Nanobody variants against mouse Stard4

The starting design was a 124-residue nanobody (VHH) that sat against mouse StAR-related lipid transfer protein 4 (Stard4) mainly through CDR3, with support from CDR1 and CDR2. None of these binders was made or assayed, so all structures and outcomes are predictions.

Target sequence: ASISTKLQNTLIQYHSIKEDEWRVAKKVKDVTVWRKPSEEFNGYLYKAQGVMDDVVNNVIDHIRPGPWRLDWDRLMTSLDVLEHFEENCCVMRYTTAGQLLNIISPREFVDFSYTVGYEEGLLSCGVSVEWSETRPEFVRGYNHPCGWFCVPLKDSPSQSLLTGYIQTDLRGMIPQSAVDTAMASTLANFYSDLRKGLR

Starting binder: QVQLVESGGGLVQAGGSLRLSCAASGFRFSSYAMGWYRQAPGKQRELVAAITSSGSTTYGDFVKGRFTISRGNAKNTVYLQMNSLSVEDTAVYYCARGFTFRWGSTYEVYFDYWGQGTQVTVSS

A model of the two together, with the target as the first chain:
């Protein structure tokens, strides 16, 4: 089976995890962030959910690798597509800004990205790949299977429900409380920043 | 443009040896996993050997220590040394490029590009 199929099936499995398995980590306005222990690494799988005031295709086009990501995502500092396979999948290298007064120094990720249909909407998912080239100004992190589900709201089709699953190994020597704070805040800020970018 | 060009195939007597080479171009070779697959007539393609970008190797069960995969990152080339060949090794051998992913405690290689293949024929 292809990596795309395995990645897609893994995200669908996460999307089926029952609500009582999740613990609330943060709520900011109408965005809720939950977490549970990851099965992929010694850390957490985060779930985030909130409503976007835009249609699925536009929401996902702003999330997937593309020309708009750096315009709105204040955490992401660079994005390079290293390999194109098809219009809907690639390998990309991106970097993130330092967080928590640089307690978390800038990170670099090399991810496989795949976008596919899901119900009446889209799933944009990813996972890091092994990549030997490193740069000294960044710590190489690792994204375990992750992704964003975006489906139309049934009662309001000009709006979308955006649900994300994120499990990032930031690597390095970071206190666990700093990791937990950064992950929950990053997900909440993702929604507020994306909402501004869609306007 | 990604290209994988196999060479070194041919006719060999049972008990003999061959060394396959695969010249790679059009991508950053040192960052990818590489591998060899084979397909005999009427059979499914099967993994012969894989080597990660860091040099870790995996072999198909049928290899039983007879083959060795290696890579020369300076030459953008992956090799398959095949010893103690038997008639059952007759197949088309394909070079492949892939990515290494981590799934829990397991690392897996998934291949996304394939060469045209080189024929290996082992005669009794």
């Amino acid at each position: 089976a292809s990596i795309s199929t395995k990645l897609q099936n893994t995200l669908i499995q996460y999307h089926s995890i029952k609500e009582d398995e999740w613990r609330v980590a943060k709520k900011v306005k109408d965005v809720t962030v939950w977490r549970k222990p990851s099965e992929e690494f010694n850390g957490y799988l985060y779930k985030a959910q909130g409503v976007m005031d835009d249609v699925v295709n536009n929401v996902i086009d702003h999330i997937r690798p593309g020309p708009w990501r750096l315009d709105w995502d204040r955490l992401m500092t660079s994005l390079d597509v290293l390999e194109h396979f098809e219009e809907n999948c690639c390998v990309m290298r991106y970097t993130t800004a330092g967080q928590l007064l640089n307690i978390i120094s800038p990170r670099e990720f090399v991810d496989f990205s795949y976008t596919v249909g899901y119900e009446e909407g889209l799933l944009s998912c990813g996972v890091s790949v092994e990549w030997s080239e490193t740069r000294p100004e960044f710590v190489r992190g690792y994204n375990h299977p992750c992704g964003w589900f975006c489906v139309p709201l049934k009662d309001s089709p000009s709006q979308s429900l955006l649900t994300g699953y994120i499990q990032t190994d930031l690597r390095g020597m970071i206190p666990q409380s700093a990791v937990d704070t950064a992950m929950a805040s990053t997900l909440a800020n993702f929604y507020s920043d994306l909402r501004k970018g869609l306007r | 443009q990604v290209q994988l060009v196999e060479s070194g195939g041919g006719l060999v007597q049972a008990g003999g040896s061959l060394r396959l080479s695969c010249a790679a171009s059009g991508f950053r070779f040192s960052s990818y996993a590489m591998g060899w697959y084979r397909q005999a007539p009427g059979k499914q393609r099967e993994l012969v050997a894989a080597i990660t970008s860091s040099g870790s190797t995996t072999y198909g069960d049928f290899v039983k220590g007879r083959f060795t995969i290696s890579r020369g990152n300076a030459k953008n080339t992956v090799y398959l040394q095949m010893n103690s060949l038997s008639v059952e090794d007759t197949a088309v051998y394909y070079c492949a490029r892939g990515f290494t992913f981590r799934w829990g405690s397991t690392y897996e290689v998934y291949f996304d590009y394939w060469g045209q293949g080189t024929q290996v024929t082992v005669s009794s």

Residues are numbered sequentially along each chain, not by an antibody scheme. In CDR3, F99, F101 and W103 covered a largely hydrophobic target surface that included I3, F85, V91, F112, V127, V129 and P145. Binder T100 paired backbone to backbone with target E130, while binder R97 and E108 formed salt bridges with target E83 and K6, respectively. CDR1 lay along the target loop at W131, S132 and E133.

The first variant combined S31→N in CDR1 with T100→N and R102→K in CDR3, and the modelled interaction stayed about the same. N31 kept serine's contacts with target W131 and S132 and added hydrogen bonds to target E133. N100 engaged target E130 as threonine had, while K102 kept the backbone hydrogen bond to target Y142 but no longer rested against it. The starting design remained the reference, the best design so far.

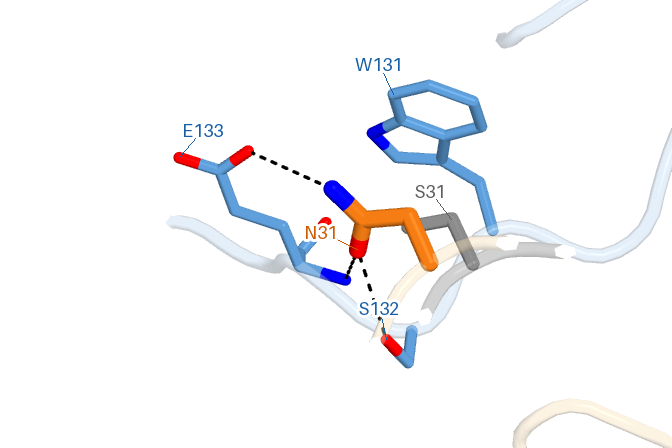
S31→N beside target W131, S132 and E133, with the old side chain in gray, the new one in orange and target residues in blue. Each close-up shows one of several predicted models, with close polar atoms joined by dashes; the text counts only contacts that most of the models share.

Pairing R102→K with Y110→W in CDR3 improved the modelled interface slightly. K102 again held target Y142 only through a backbone hydrogen bond. The larger ring at 110 stayed on target I3 and exchanged contact with target S2 for F85. That more hydrophobic partner may have helped, although the two replacements were not separated. Both entered the reference.

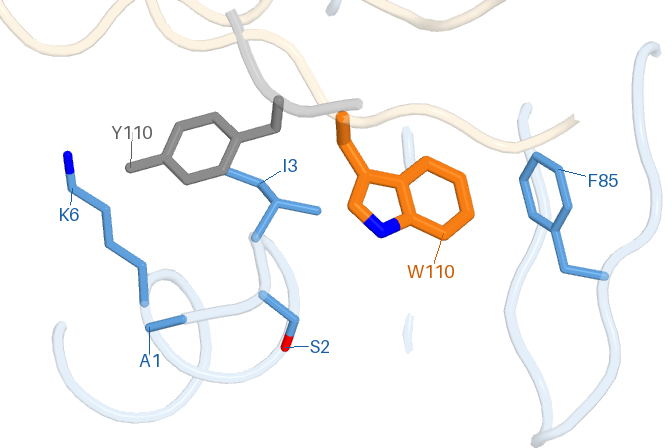
Y110→W with target A1, S2, I3, K6 and F85.

With G98→T in CDR3 and the reversal W110→Y, the modelled interaction became far weaker. Y110 kept target I3 and lost target F85, and neither glycine nor threonine at 98 touched the target consistently. These contacts did not explain so large a drop. A branched side chain may have disturbed a loop shape that depended on glycine. Neither replacement was kept.

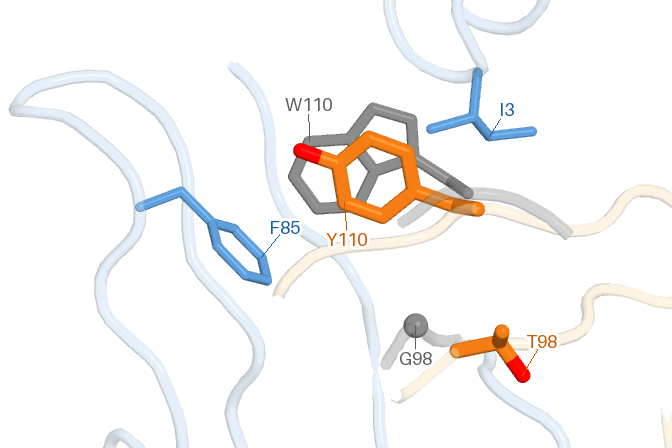
W110→Y and G98→T with target I3 and F85.

S31→N together with W110→Y was predicted to improve binding greatly. Serine had touched only target W131 and S132, whereas asparagine also lay against target E133 and hydrogen-bonded to the side chains and backbones of both S132 and E133. Its amide, both donor and acceptor, seemed well suited to this loop. Y110 returned to target S2 and I3. This variant, carrying N31 and K102, became the reference. It differed from the first variant only in having threonine at 100, which suggested that T100→N had been costly despite its similar contacts.

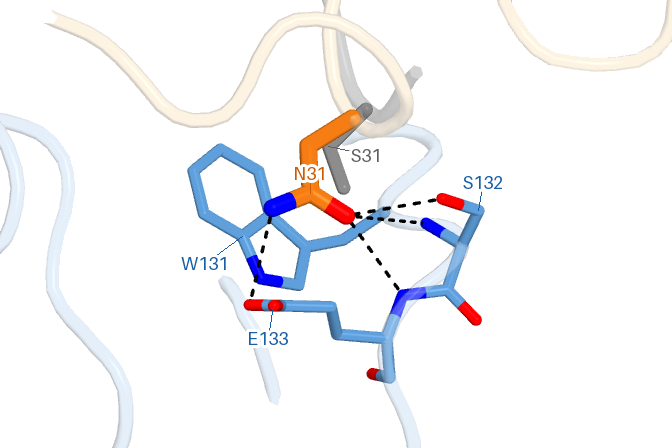
S31→N with target W131, S132 and E133.

The single replacement N31→D made the modelled interaction weaker. Aspartate kept much of the hydrogen bonding but lost the bond to the side chain of target E133 and put a negative charge beside it. Binder R28 also lost its salt bridge to that glutamate. Exchanging a donor for a repelling charge was the likely cause, and N31 stayed.

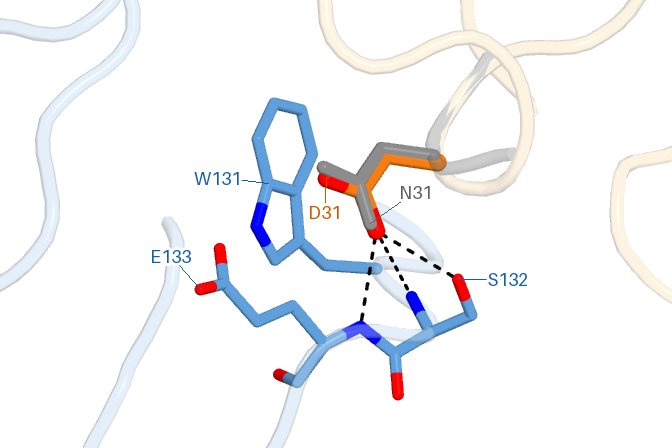
N31→D with target W131, S132 and E133.

R28→T and S30→R in CDR1, combined with K102→Y, left predicted binding essentially unchanged. R30 leaned on target S132, and Y102 added packing and a hydrogen bond with target E130 while holding target Y142. The short T28, however, only grazed target E133, where arginine had formed a salt bridge. Gains and losses may have cancelled, and the reference stood.

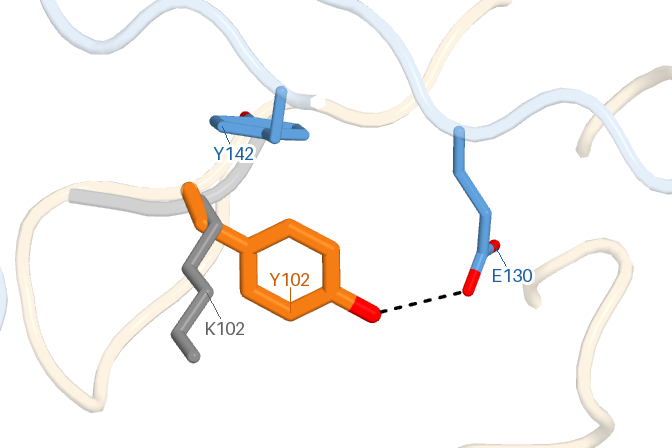
K102→Y with target E130 and Y142.

When K102→Y was combined with G104→K and S105→G, all in CDR3, the modelled interface deteriorated. Y102 now lay against target Y142 and H144 without engaging E130. K104 added a salt bridge to target E39, and position 105 had no lasting contact before or after. Elsewhere, binder R28 came close to the like-charged target R93, and binder F99 and D112 lost packing on target E83 and F85, respectively. Moving the glycine may have reshaped the loop at a cost the new salt bridge could not repay. The variant was dropped.

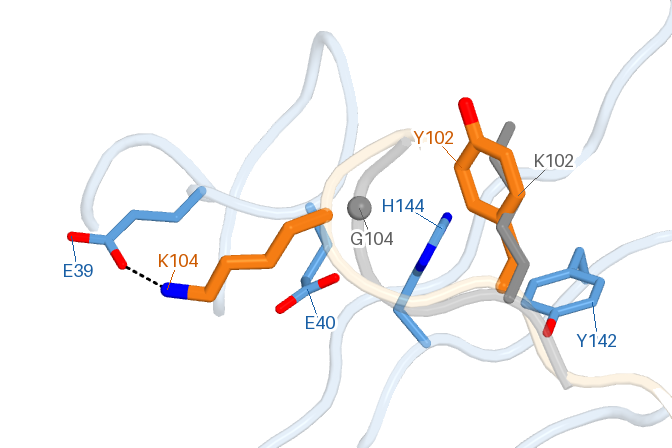
K102→Y and G104→K with target E39, E40, Y142 and H144.

A50→V in CDR2 made no appreciable difference to the modelled interaction. Neither side chain was in steady contact with the target, which fitted that result. The reference kept alanine.

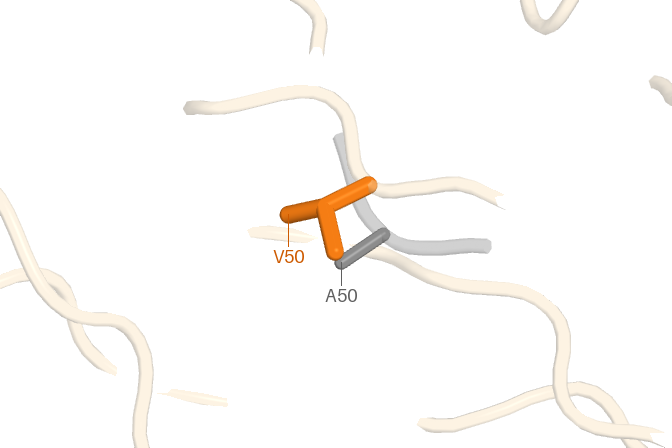
A50→V, with no target residue near enough to be drawn.

The combination of S53→N in CDR2, K102→Y and Y110→F was predicted to impair binding slightly. N53 traded serine's hydrogen bond to target E130 for packing there and a bond to target S132. Y102 engaged target E130 and Y142, and F110 covered target S2 and I3 as tyrosine had. The salt bridge from binder R28 to target E133 disappeared, as did the contact of binder W103 with target L7. No one replacement could be blamed, and none was kept.

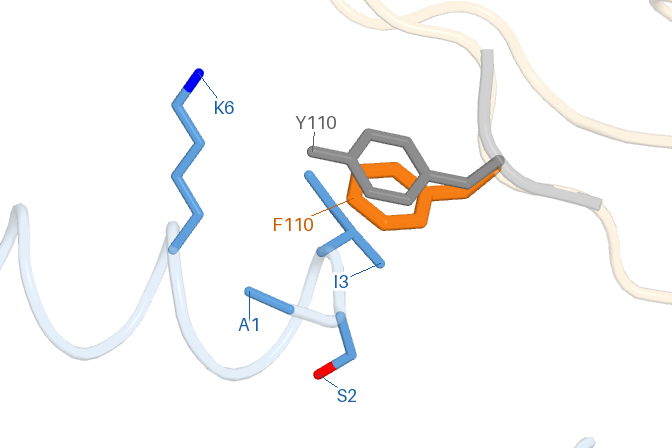
Y110→F with target A1, S2, I3 and K6.

S30→R with K102→Y made the modelled interaction stronger. R30 kept the backbone hydrogen bond to target S132 and added packing against target E133, an acidic neighbour that plausibly suited arginine. Y102 spanned target Y142 and E130 and hydrogen-bonded to the glutamate, which lysine had not done. Binder S53 gained bonds to target E130 and S132, though binder N31 lost one to S132. Both replacements joined the reference. The earlier variant with this pair had differed only by R28→T, so R28 and its salt bridge appeared to matter.

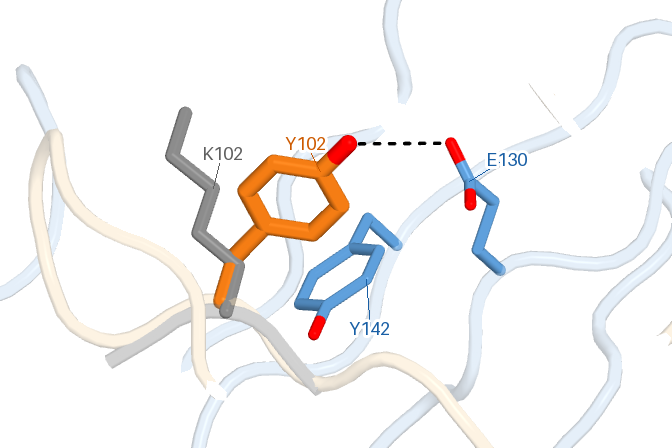
K102→Y with target E130 and Y142.

After R30→S and Y102→E, the modelled interface deteriorated slightly. S30 gave up the packing on target E133. E102 stayed on target Y142, touched target H144 and formed a salt bridge with target R171, but left target E130. The new charge pair may have partly offset these losses. The reference was unchanged.

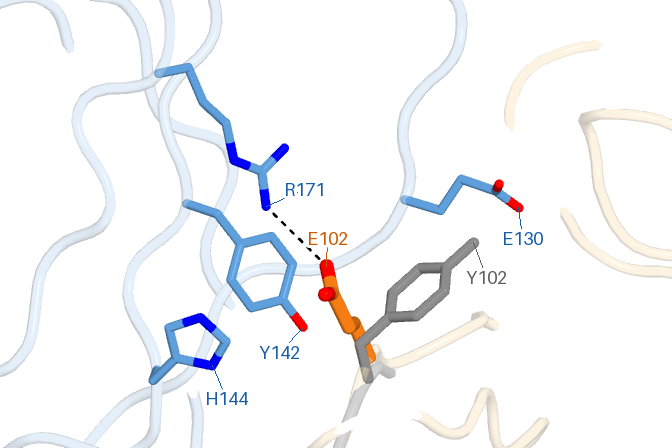
Y102→E with target E130, Y142, H144 and R171.

A variant carrying R30→S, F99→W and Y102→K had a weaker modelled interaction. W99 kept phenylalanine's contacts with target F85, V91 and V129 and extended to target E83 and W131. The two reversals removed the contacts that R30 and Y102 had made with target E133 and E130. Because they undid an earlier gain, tryptophan itself was not shown to be harmful, only unable to compensate. The variant was set aside.

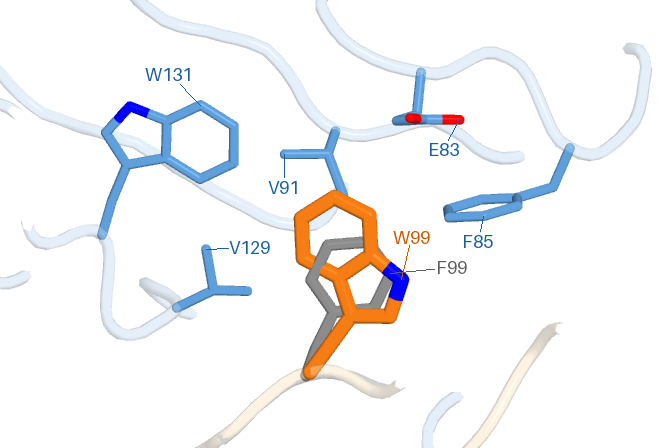
F99→W with target E83, F85, V91, V129 and W131.

R30→F, F101→L and W103→Q were together predicted to impair binding. F30 rested on the target loop but lost the backbone hydrogen bond to its S132. L101 held target I3 and V127 but no longer reached target F112 or V129. Q103 merely brushed target K6 and E40, whereas tryptophan had covered target I3, K6 and P145. Poorer filling of the hydrophobic surface was a plausible cause, though the three effects were not separated. The reference stayed as it was.

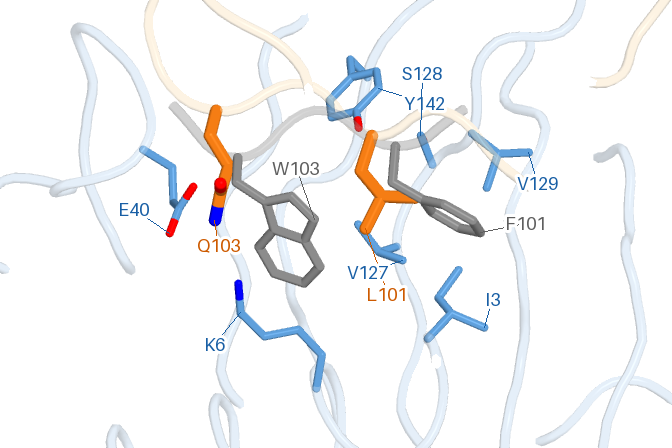
F101→L and W103→Q with target I3, K6, E40, V127, S128, V129 and Y142.

With R30→S and S53→N, the modelled interaction got weaker. S30 lost the packing on target E133. N53 still bonded to target S132 but no longer to target E130, and binder Y102 lost its hydrogen bond to that glutamate too. Both variants with N53 had thus fared worse, hinting that the smaller serine fitted better, although this replacement was never tried alone. Neither change was adopted.

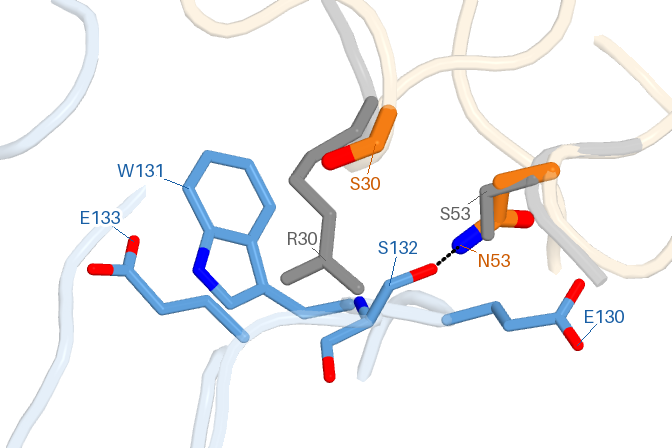
S53→N and R30→S with target E130, W131, S132 and E133.

The best design overall carried S30→R, S31→N and R102→Y. Its interface was modelled with confidence, and its predicted binding was far better than that of the starting design.

Final binder: QVQLVESGGGLVQAGGSLRLSCAASGFRFRNYAMGWYRQAPGKQRELVAAITSSGSTTYGDFVKGRFTISRGNAKNTVYLQMNSLSVEDTAVYYCARGFTFYWGSTYEVYFDYWGQGTQVTVSS

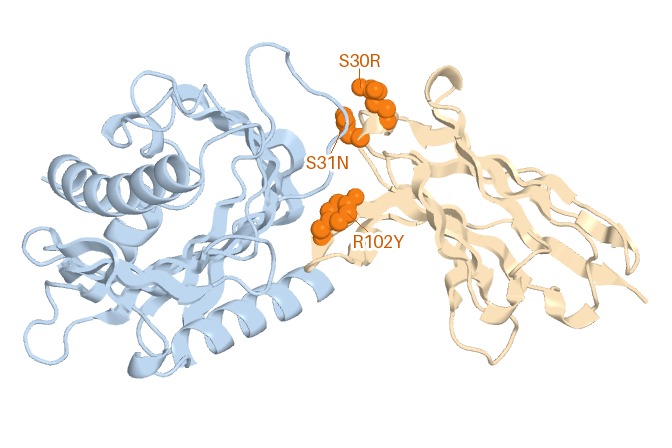
The whole final complex, with the target in pale blue, the binder in pale orange and side chains that differ from the start as orange spheres.

Against this target, the predictions favored an aromatic core bordered by polar contacts. Binder F99, F101, W103 and Y110 covered the hydrophobic surface around target I3, F85 and V129, flanked by salt bridges from binder R97 and E108. The acidic target loop from E130 to E133 was best served by positive charges and hydrogen-bond donors on the binder: arginine at 28 and 30, asparagine at 31, serine at 53, threonine at 100 and tyrosine at 102. The predictions argued against aspartate at 31, threonine at 28 and asparagine at 100. With less certainty, since these changes came in combinations, they also disfavored smaller side chains at 101 and 103, asparagine at 53, and replacing the glycines at 98 and 104.